Scientist: How does this starting nanobody sit on its target, a type-4 uracil-DNA glycosylase from Legionellaceae?

Target: MSDVLNNYYLQTMGIEVWVMRESTPSCEKHLAALADEVASCVRCSLHKTRTQTVFSRGNPKAKLMIIGEAPGFYEDQKGQPFVGKAGLLLNKMIRSIEMTENDIYIANVLKCRPPNNRDPALEEISQCSSFLTRQIQLIKPHLILALGRFAGQFLLDKPLPLKQLRNHIHYYDNTPFIVSYHPAYLLRNPSDKKKAYIDWLAVKNFLLDYGQ

Starting nanobody: QVQLVESGGGLVQTGGSLRLSCAASGRTFSLGVMGWFRQAPGKEREFVSSILFPGGITFYANSVKGRFTISRDNAKNTVYLQMNSLKAEDTAVYYCAAADEIPYFPNIAKNYEYWGQGTQVTVSS

Co-folded model of the target and the binder:
């Protein structure tokens, strides 16, 4: 059994390696190259104070892409987005619509932590945001869920308050997106969790009723 | 304001087909969503189908999936409803609806701002 599988696997790995380099879905190959480019990025001053860049987590083939603002302290230390207390709440919200890590792809607008978790500066966004644009182009999600005013304003390219960004489906190029509260805000303002739940139900409804 | 005009209704036998049209006119800015609702006598208005602008993403009521197809002509702010394999229960007044913004729930009538006068579809055996 193992010898037959090993011989078959080695032969198909040889052929599949050459074919997979050419026939493997280009998004995964280009996404890995993009992650390497991000890891060594020095475009803006945030590289001077980061521990490491924070590229993404979840499934690159996911139908739902979740976009946050910037890495916090624990994200900077671990190299993964949404792994602190806000990330724990986010995981609960994902489960509340019957989704798992395999159903989602998570990234931030910024790949580097702002010092003291301050809001991103305009110049930092200008120099960093092309990475997110390329991630969206490679992932090709069916829906984007933007978390917080900053992510929503970035995708819409309008300085609207969260109240005006929520309750409607928007488009980023040809990709629809919904804006909801950032989990960090909800930890400080639990009374708004009911409103956030409506946003998450809209995400579930959209993905279930997406026509073909 | 925005005006919606339906056409293409009529009498058809069971198993037949009809194509409804809805033309939007008025302001120059684009609509976010257009769709179709229907109302049989003595019943509540019910969702049939909608299409989002710009991406053209479509939604269908379960009762019409596989039989009805919504489409749009981007150049004319016009939507079409191709209705195939018609059944007696499809008999209703069909209303075109639209909204400037895309609602979270495009299957809910109160989320639509503009309504046509309706066109009668009658399916006889």
């Amino acid at each position: 059994m193992s010898d037959v599988l090993n011989n078959y696997y080695l032969q198909t790995m040889g052929i599949e390696v050459w074919v997979m380099r050419e026939s493997t879905p280009s998004c995964e190959k280009h996404l890995a190259a993009l992650a390497d480019e991000v890891a060594s990025c020095v475009r803006c001053s945030l590289h001077k104070t980061r521990t490491q860049t924070v590229f993404s987590r979840g499934n690159p083939k996911a139908k739902l892409m979740i976009i946050g603002e910037a890495p916090g302290f624990y994200e900077d230390q671990k190299g993964q987005p949404f792994v602190g207390k806000a990330g724990l709440l986010l995981n609960k919200m994902i489960r509340s619509i019957e989704m798992t890590e395999n159903d989602i792809y998570i990234a931030n607008v910024l790949k580097c932590r702002p010092p003291n978790n301050r809001d991103p500066a305009l110049e930092e966004i200008s120099q960093c945001s092309s990475f997110l644009t390329r991630q969206i182009q490679l992932i090709k999600p069916h829906l984007i869920l933007a978390l917080g005013r900053f992510a929503g304003q970035f995708l819409l390219d309008k300085p609207l308050p969260l109240k005006q960004l929520r309750n409607h489906i928007h488009y980023y190029d040809n990709t629809p997106f919904i804006v909801s509260y950032h989990p960090a805000y909800l930890l400080r303002n639990p009374s708004d969790k009911k409103k956030a739940y409506i946003d998450w139900l809209a995400v579930k409804n959209f993905l279930l009723d997406y026509g073909q | 304001q925005v005006q919606l005009v339906e056409s293409g209704g009529g009498l058809v036998q069971t198993g037949g087909s009809l194509r409804l049209s809805c033309a939007a006119s008025g302001r120059t800015f684009s609509l976010g969503v257009m769709g179709w609702f229907r109302q049989a006598p003595g019943k509540e208005r019910e969702f049939v189908s909608s299409i989002l602008f710009p991406g053209g993403i479509t939604f269908y009521a379960n009762s019409v999936k596989g039989r009805f197809t919504i489409s749009r002509d981007n150049a004319k702010n016009t939507v079409y409803l191709q209705m195939n394999s018609l059944k007696a229960e499809d008999t209703a007044v069909y209303y075109c609806a639209a909204a400037d913004e895309i609602p979270y729930f495009p299957n809910i009538a109160k989320n639509y701002e503009y309504w046509g006068q309706g066109t009668q579809v009658t399916v006889s055996s």

Colleague: The structures are models, so every binding effect is a prediction, not a measurement. With each chain numbered sequentially, the binder's CDR3 runs from E101, beside the target's H168, through I102 and Y104 to F105, against a target helix. In CDR2, P54 meets the target's Y171, while I57 and F59 share its F206.

Scientist: Tell me plainly whether E101L in the binder helps or harms predicted binding.

Colleague: It helps, and becomes the incumbent. Leucine rests against the target's H168 as glutamate does, although binder I57 loses touch with target P176. An uncharged, greasy side chain probably suits the histidine ring better.

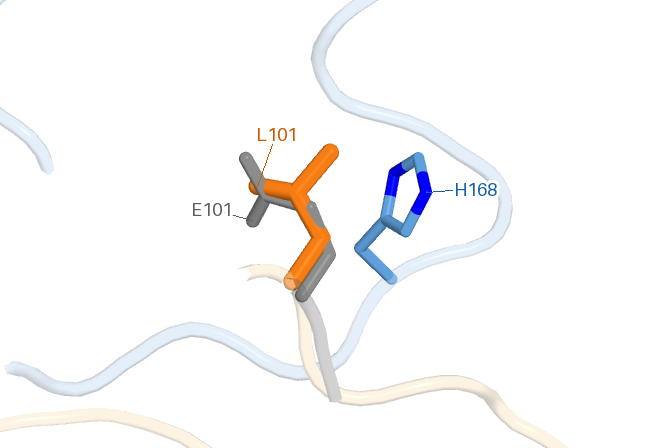
E101L beside target H168, with the old side chain gray, the new one orange and target residues blue. In every panel, a dashed line is a polar contact in that particular model; the text goes by what most predictions agree on, which may be fewer bonds.

Scientist: Does I57N leave predicted binding better or worse than the incumbent's?

Colleague: Better, so it is carried forward with E101L. Asparagine gives up isoleucine's contact with the target's Y210, keeps F206 and hydrogen-bonds to Y171, which may explain the gain. That tyrosine also picks up a contact with binder L52 and loses a hydrogen bond to the backbone of binder P54.

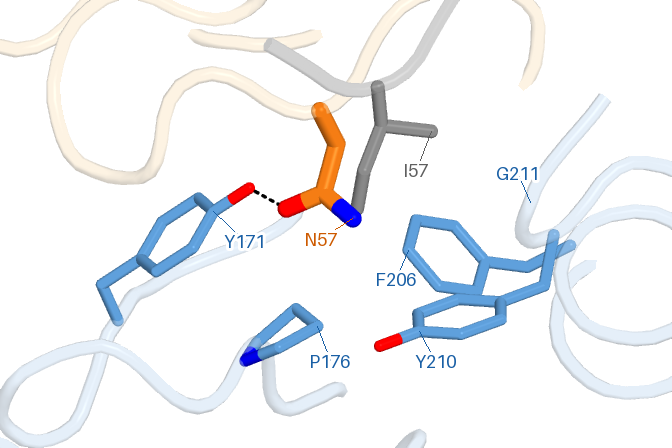
I57N among target Y171, P176, F206 and Y210.

Scientist: Would G56D tighten or loosen the modelled grip?

Colleague: Neither, likely, so the incumbent stays. Glycine and aspartate both only graze the target's Y171, leaving this CDR2 position little to contribute.

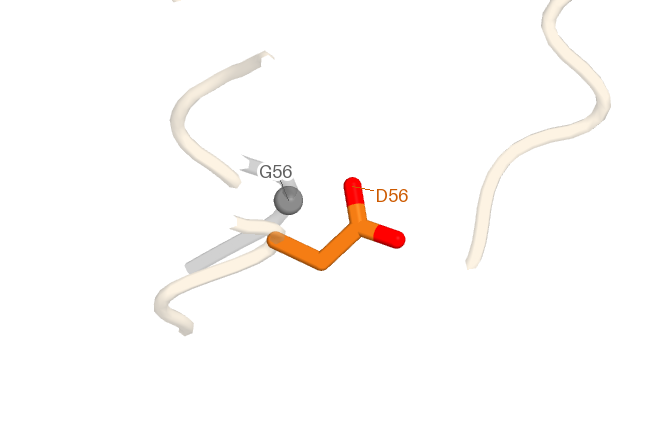
G56D, with no target residue near enough to draw.

Scientist: After Y104G, how well is the binder predicted to bind?

Colleague: Far less well, and the model cannot place it reliably. Tyrosine nestles among the target's N167, H168, I178, I198, D199 and A202, hydrogen-bonding to D199 and the N167 backbone. Glycine has no side chain to do any of that.

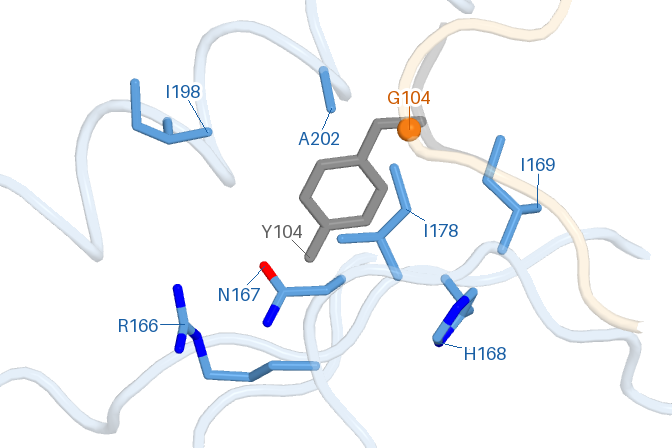
Y104G laid onto the earlier design's pose, near target N167, H168, I178, I198 and A202.

Scientist: What would you expect from L101S?

Colleague: Weaker binding, likely. Serine trades leucine's packing against the target's H168 for a hydrogen bond to it, apparently a poor exchange for the lost nonpolar surface.

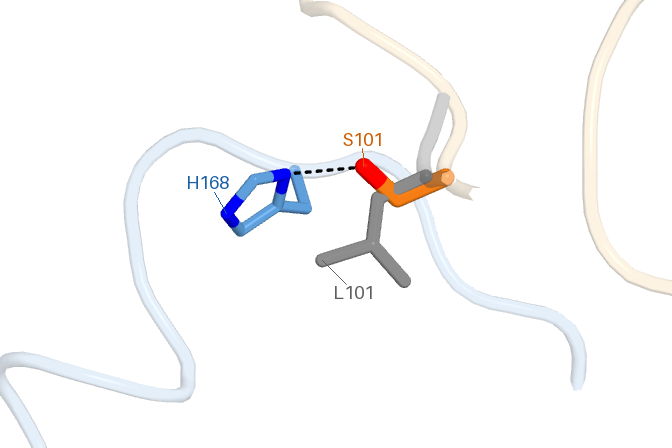
L101S beside target H168.

Scientist: Pick the word for the G56E variant's predicted binding: stronger or weaker?

Colleague: Neither; about equal. Despite its longer reach, glutamate only skims the target's Y171, as glycine does. This spot seems to tolerate a negative charge without using it.

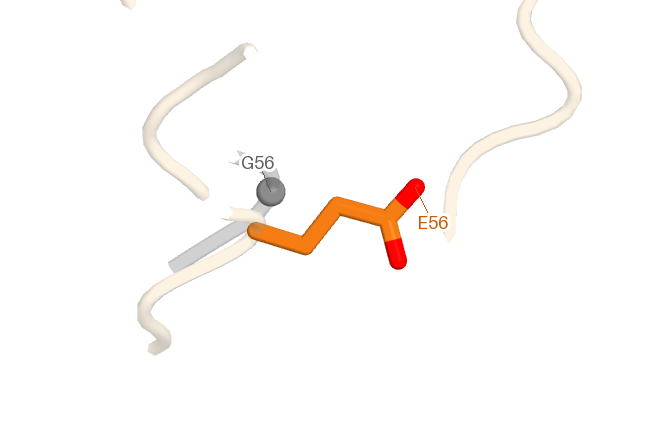
G56E, with no target residue within drawing range.

Scientist: Does I102L help or harm, going by the predictions?

Colleague: It harms. Both residues pair backbone to backbone with the target's I169 and lie against I169 and Y171, so the contacts don't explain the loss. Perhaps isoleucine's shape fits more snugly.

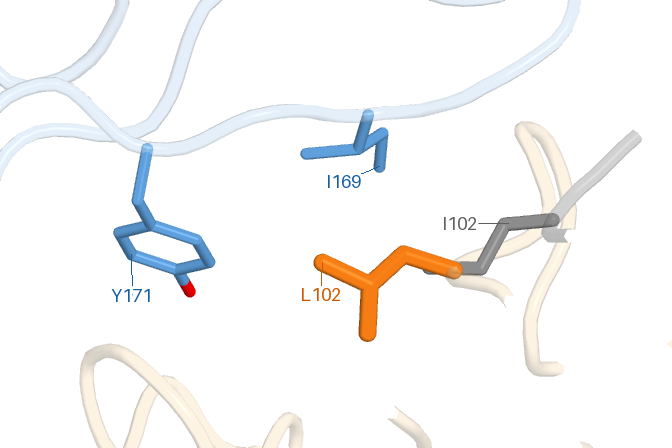
I102L against target I169 and Y171.

Scientist: Is modelled binding better or worse with G55L?

Colleague: Much worse. Glycine hardly reaches the target's Y171, whereas leucine presses against Y171 and N174, and binder L52 loses its own contact with Y171. The added bulk may push CDR2 out of position.

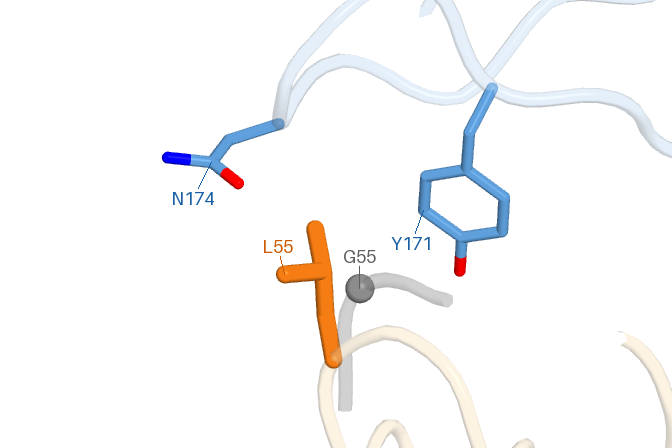
G55L near target Y171 and N174.

Scientist: Would Y104F tighten or loosen the hold on the target?

Colleague: Loosen it greatly, by prediction. The ring keeps most of its target neighbours, adding R166 and dropping I198, but the hydrogen bonds to D199 and the N167 backbone disappear. Only a hydroxyl is removed, so those bonds probably matter a great deal.

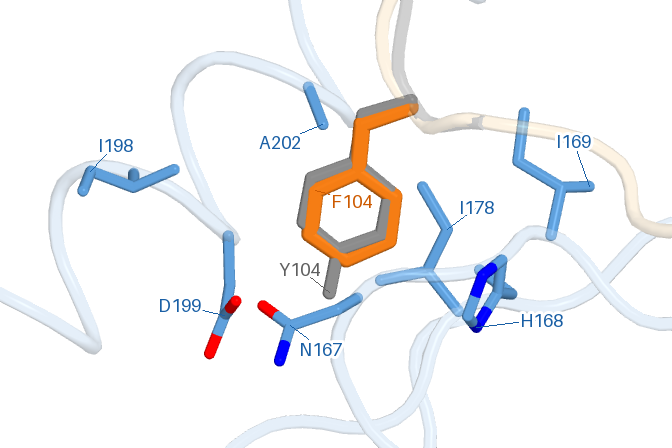
Y104F among target N167, H168, I178, I198, D199 and A202.

Scientist: How well does the binder bind after L101T?

Colleague: Less well than the incumbent, the model suggests. Like serine, threonine hydrogen-bonds to the target's H168 in place of leucine's packing. That supports a preference for nonpolar bulk here.

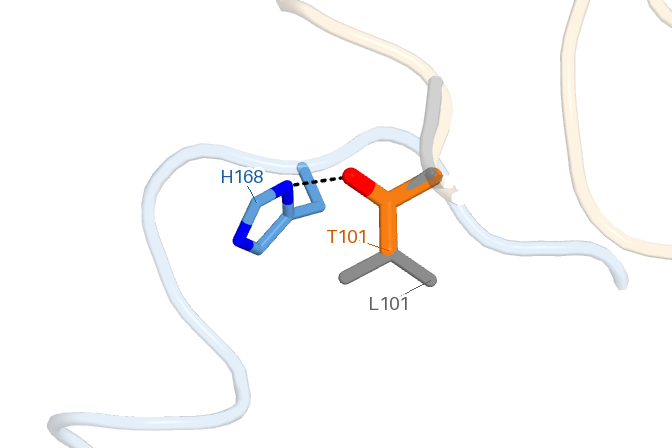
L101T next to target H168.

Scientist: What would you expect if I102V were applied?

Colleague: Expect weaker binding. Valine keeps the backbone bond and packing with the target's I169 but no longer reaches Y171. It branches like isoleucine, yet being a carbon shorter seems costly.

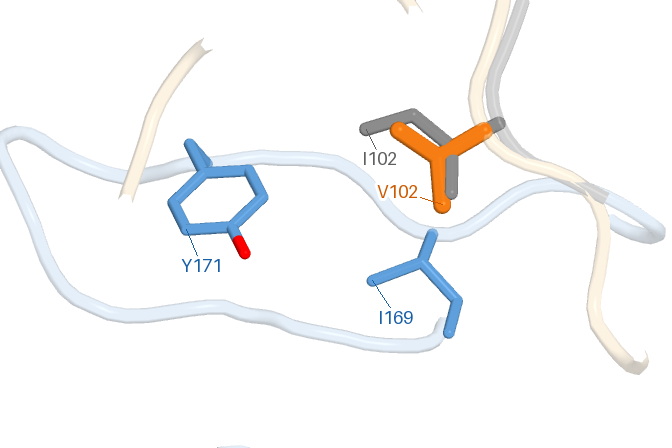
I102V with target I169 and Y171.

Scientist: Stronger or weaker for the N57D variant?

Colleague: Weaker, as computed. Aspartate retains the hydrogen bond to the target's Y171 and the contact with F206, so the contacts leave this unexplained. A charge may be unwelcome among these aromatic rings.

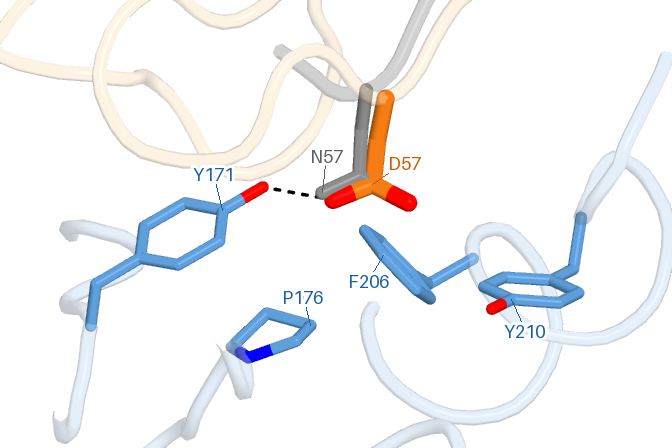
N57D among target Y171, P176, F206 and Y210.

Scientist: Tell me whether Y104W helps or harms.

Colleague: It harms predicted binding severely, and no dependable placement emerges. Tryptophan is bulkier and lacks the hydroxyl, so it presumably cannot reproduce tyrosine's fit and its bonds to the target's N167 and D199. An aromatic ring alone seems insufficient.

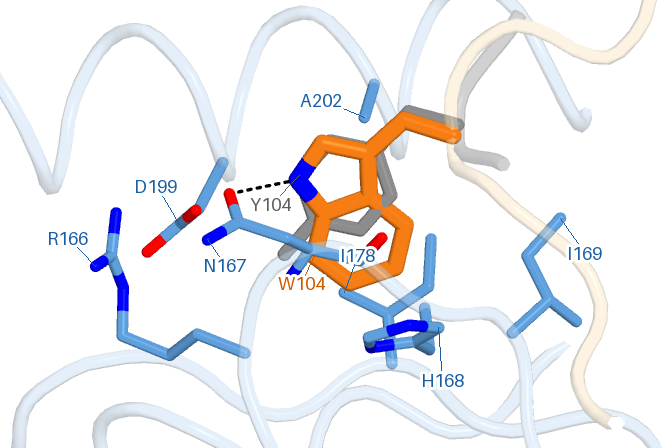
Y104W near target N167, H168, I178, D199 and A202.

Scientist: Does G55W leave binding better or worse than the incumbent's?

Colleague: Far worse, in the model. Where glycine just brushes the target's Y171, tryptophan spreads over Y171, N174 and P176, and binder L52 again loses Y171. As with leucine, the loop may lack room, or need a backbone shape that glycine allows.

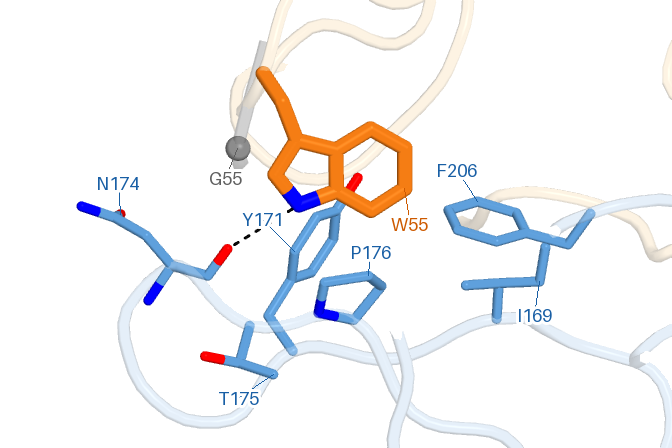
G55W near target Y171, N174 and P176.

Scientist: Would P54K tighten or loosen the predicted grip?

Colleague: Loosen it. Lysine keeps proline's contact with the target's Y171, and the binder's G55 backbone even gains a hydrogen bond to that tyrosine. The contacts give no clear reason, though proline's rigidity may help shape CDR2.

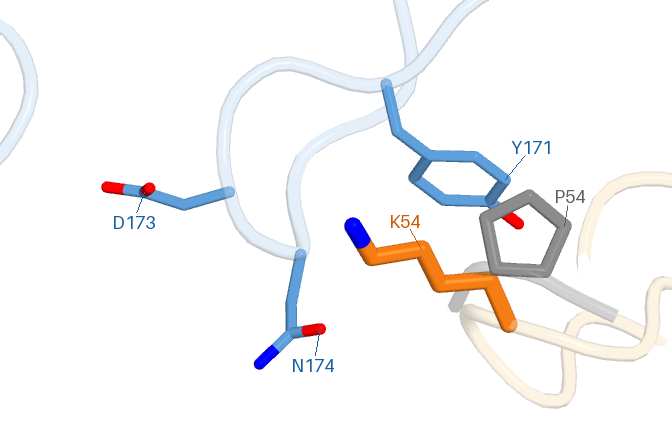
P54K near target Y171, D173 and N174.

Scientist: After F105I, how does binding look?

Colleague: Far poorer, by prediction. Phenylalanine lies against A202 and N205 on the target's helix, while isoleucine makes no lasting contact with the target. The ring's reach and flat face probably count for more than greasiness alone.

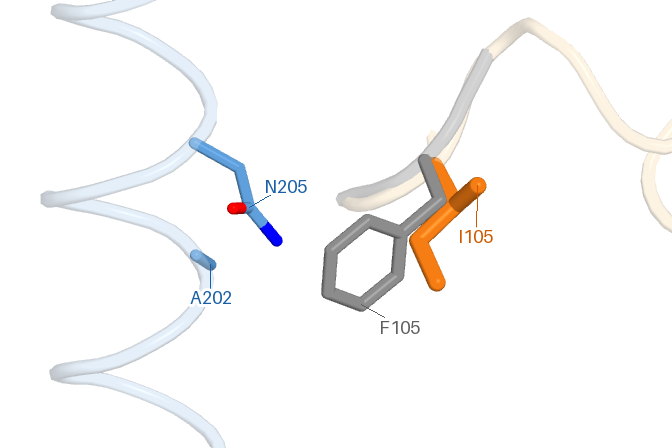
F105I beside target A202 and N205.

Scientist: What would you expect from I102K?

Colleague: Much weaker binding, likely, with no trustworthy docking arrangement. Isoleucine covers the target's I169 and Y171 beside its backbone bond to I169. Lysine would bring a flexible, charged chain to that largely nonpolar patch, which may unsettle CDR3.

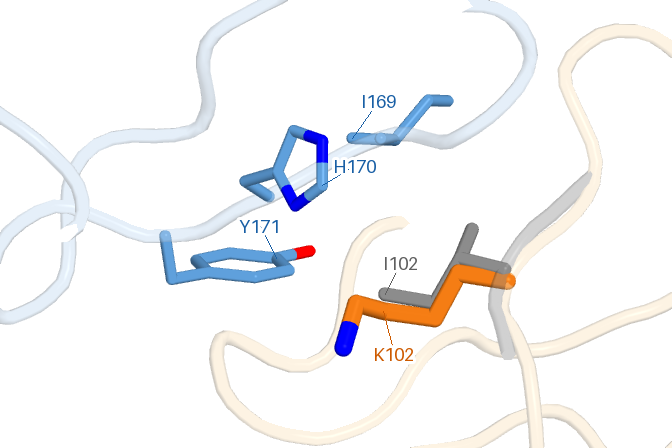
I102K near target I169, H170 and Y171.

Scientist: Pick the word for N57H: stronger or weaker?

Colleague: Neither; predicted binding is about equal, so asparagine stays. Histidine keeps the hydrogen bond to the target's Y171 and the F206 contact, and adds packing with Y171, P176 and Y210 to no net benefit. A largely uncharged partner for Y171 seems to be what counts.

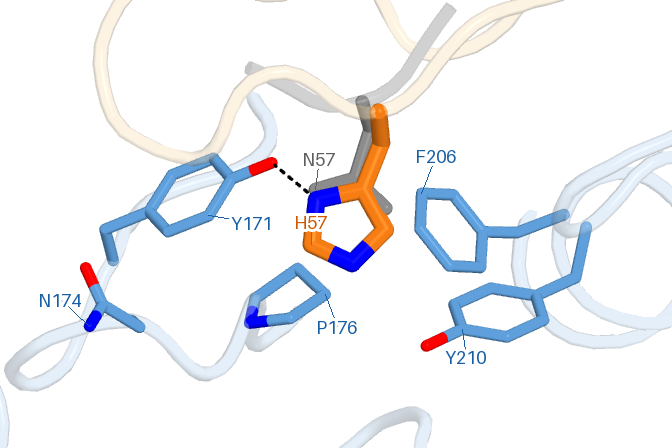
N57H among target Y171, P176, F206 and Y210.

Scientist: Which design is best overall?

Colleague: E101L+I57N, predicted to bind far better than the starting design, with a confidently modelled interface. Besides the loop contacts, its framework Y60 touches the target's Q212, and its K65 hydrogen-bonds to that same residue.

Final nanobody: QVQLVESGGGLVQTGGSLRLSCAASGRTFSLGVMGWFRQAPGKEREFVSSILFPGGNTFYANSVKGRFTISRDNAKNTVYLQMNSLKAEDTAVYYCAAADLIPYFPNIAKNYEYWGQGTQVTVSS

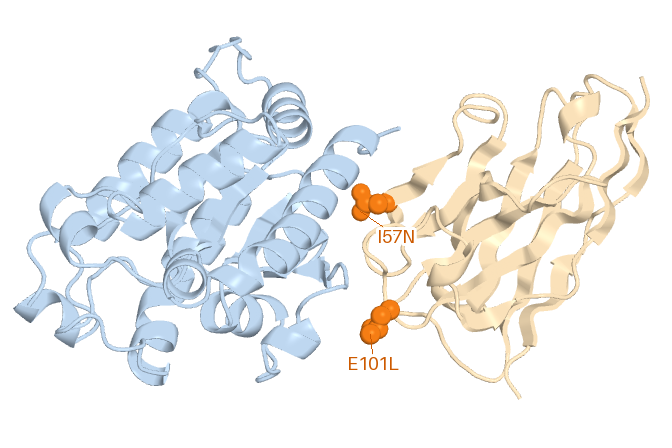
The whole final complex, target pale blue and binder pale orange, with the side chains changed by E101L+I57N as orange spheres.

Scientist: So what does this target want from a binder?

Colleague: In CDR3, the predictions favor tyrosine at 104, filling its pocket and hydrogen-bonding to the target's D199 and N167 backbone. They favor phenylalanine at 105 against the target's helix, isoleucine at 102 across its I169 and Y171, and nonpolar leucine at 101 against its H168.

In CDR2, they favor proline at 54, glycine at 55, and asparagine or histidine at 57 to hydrogen-bond with the target's Y171. Binder position 56 accepts either acidic residue without gain.

They argue against replacing the binder's Y104 or F105, adding bulk at 55, putting aspartate at 57 or lysine at 54 or 102, and using small polar residues at 101. Even close relatives of isoleucine fall short at 102, and extra contacts alone do not reliably improve predicted binding.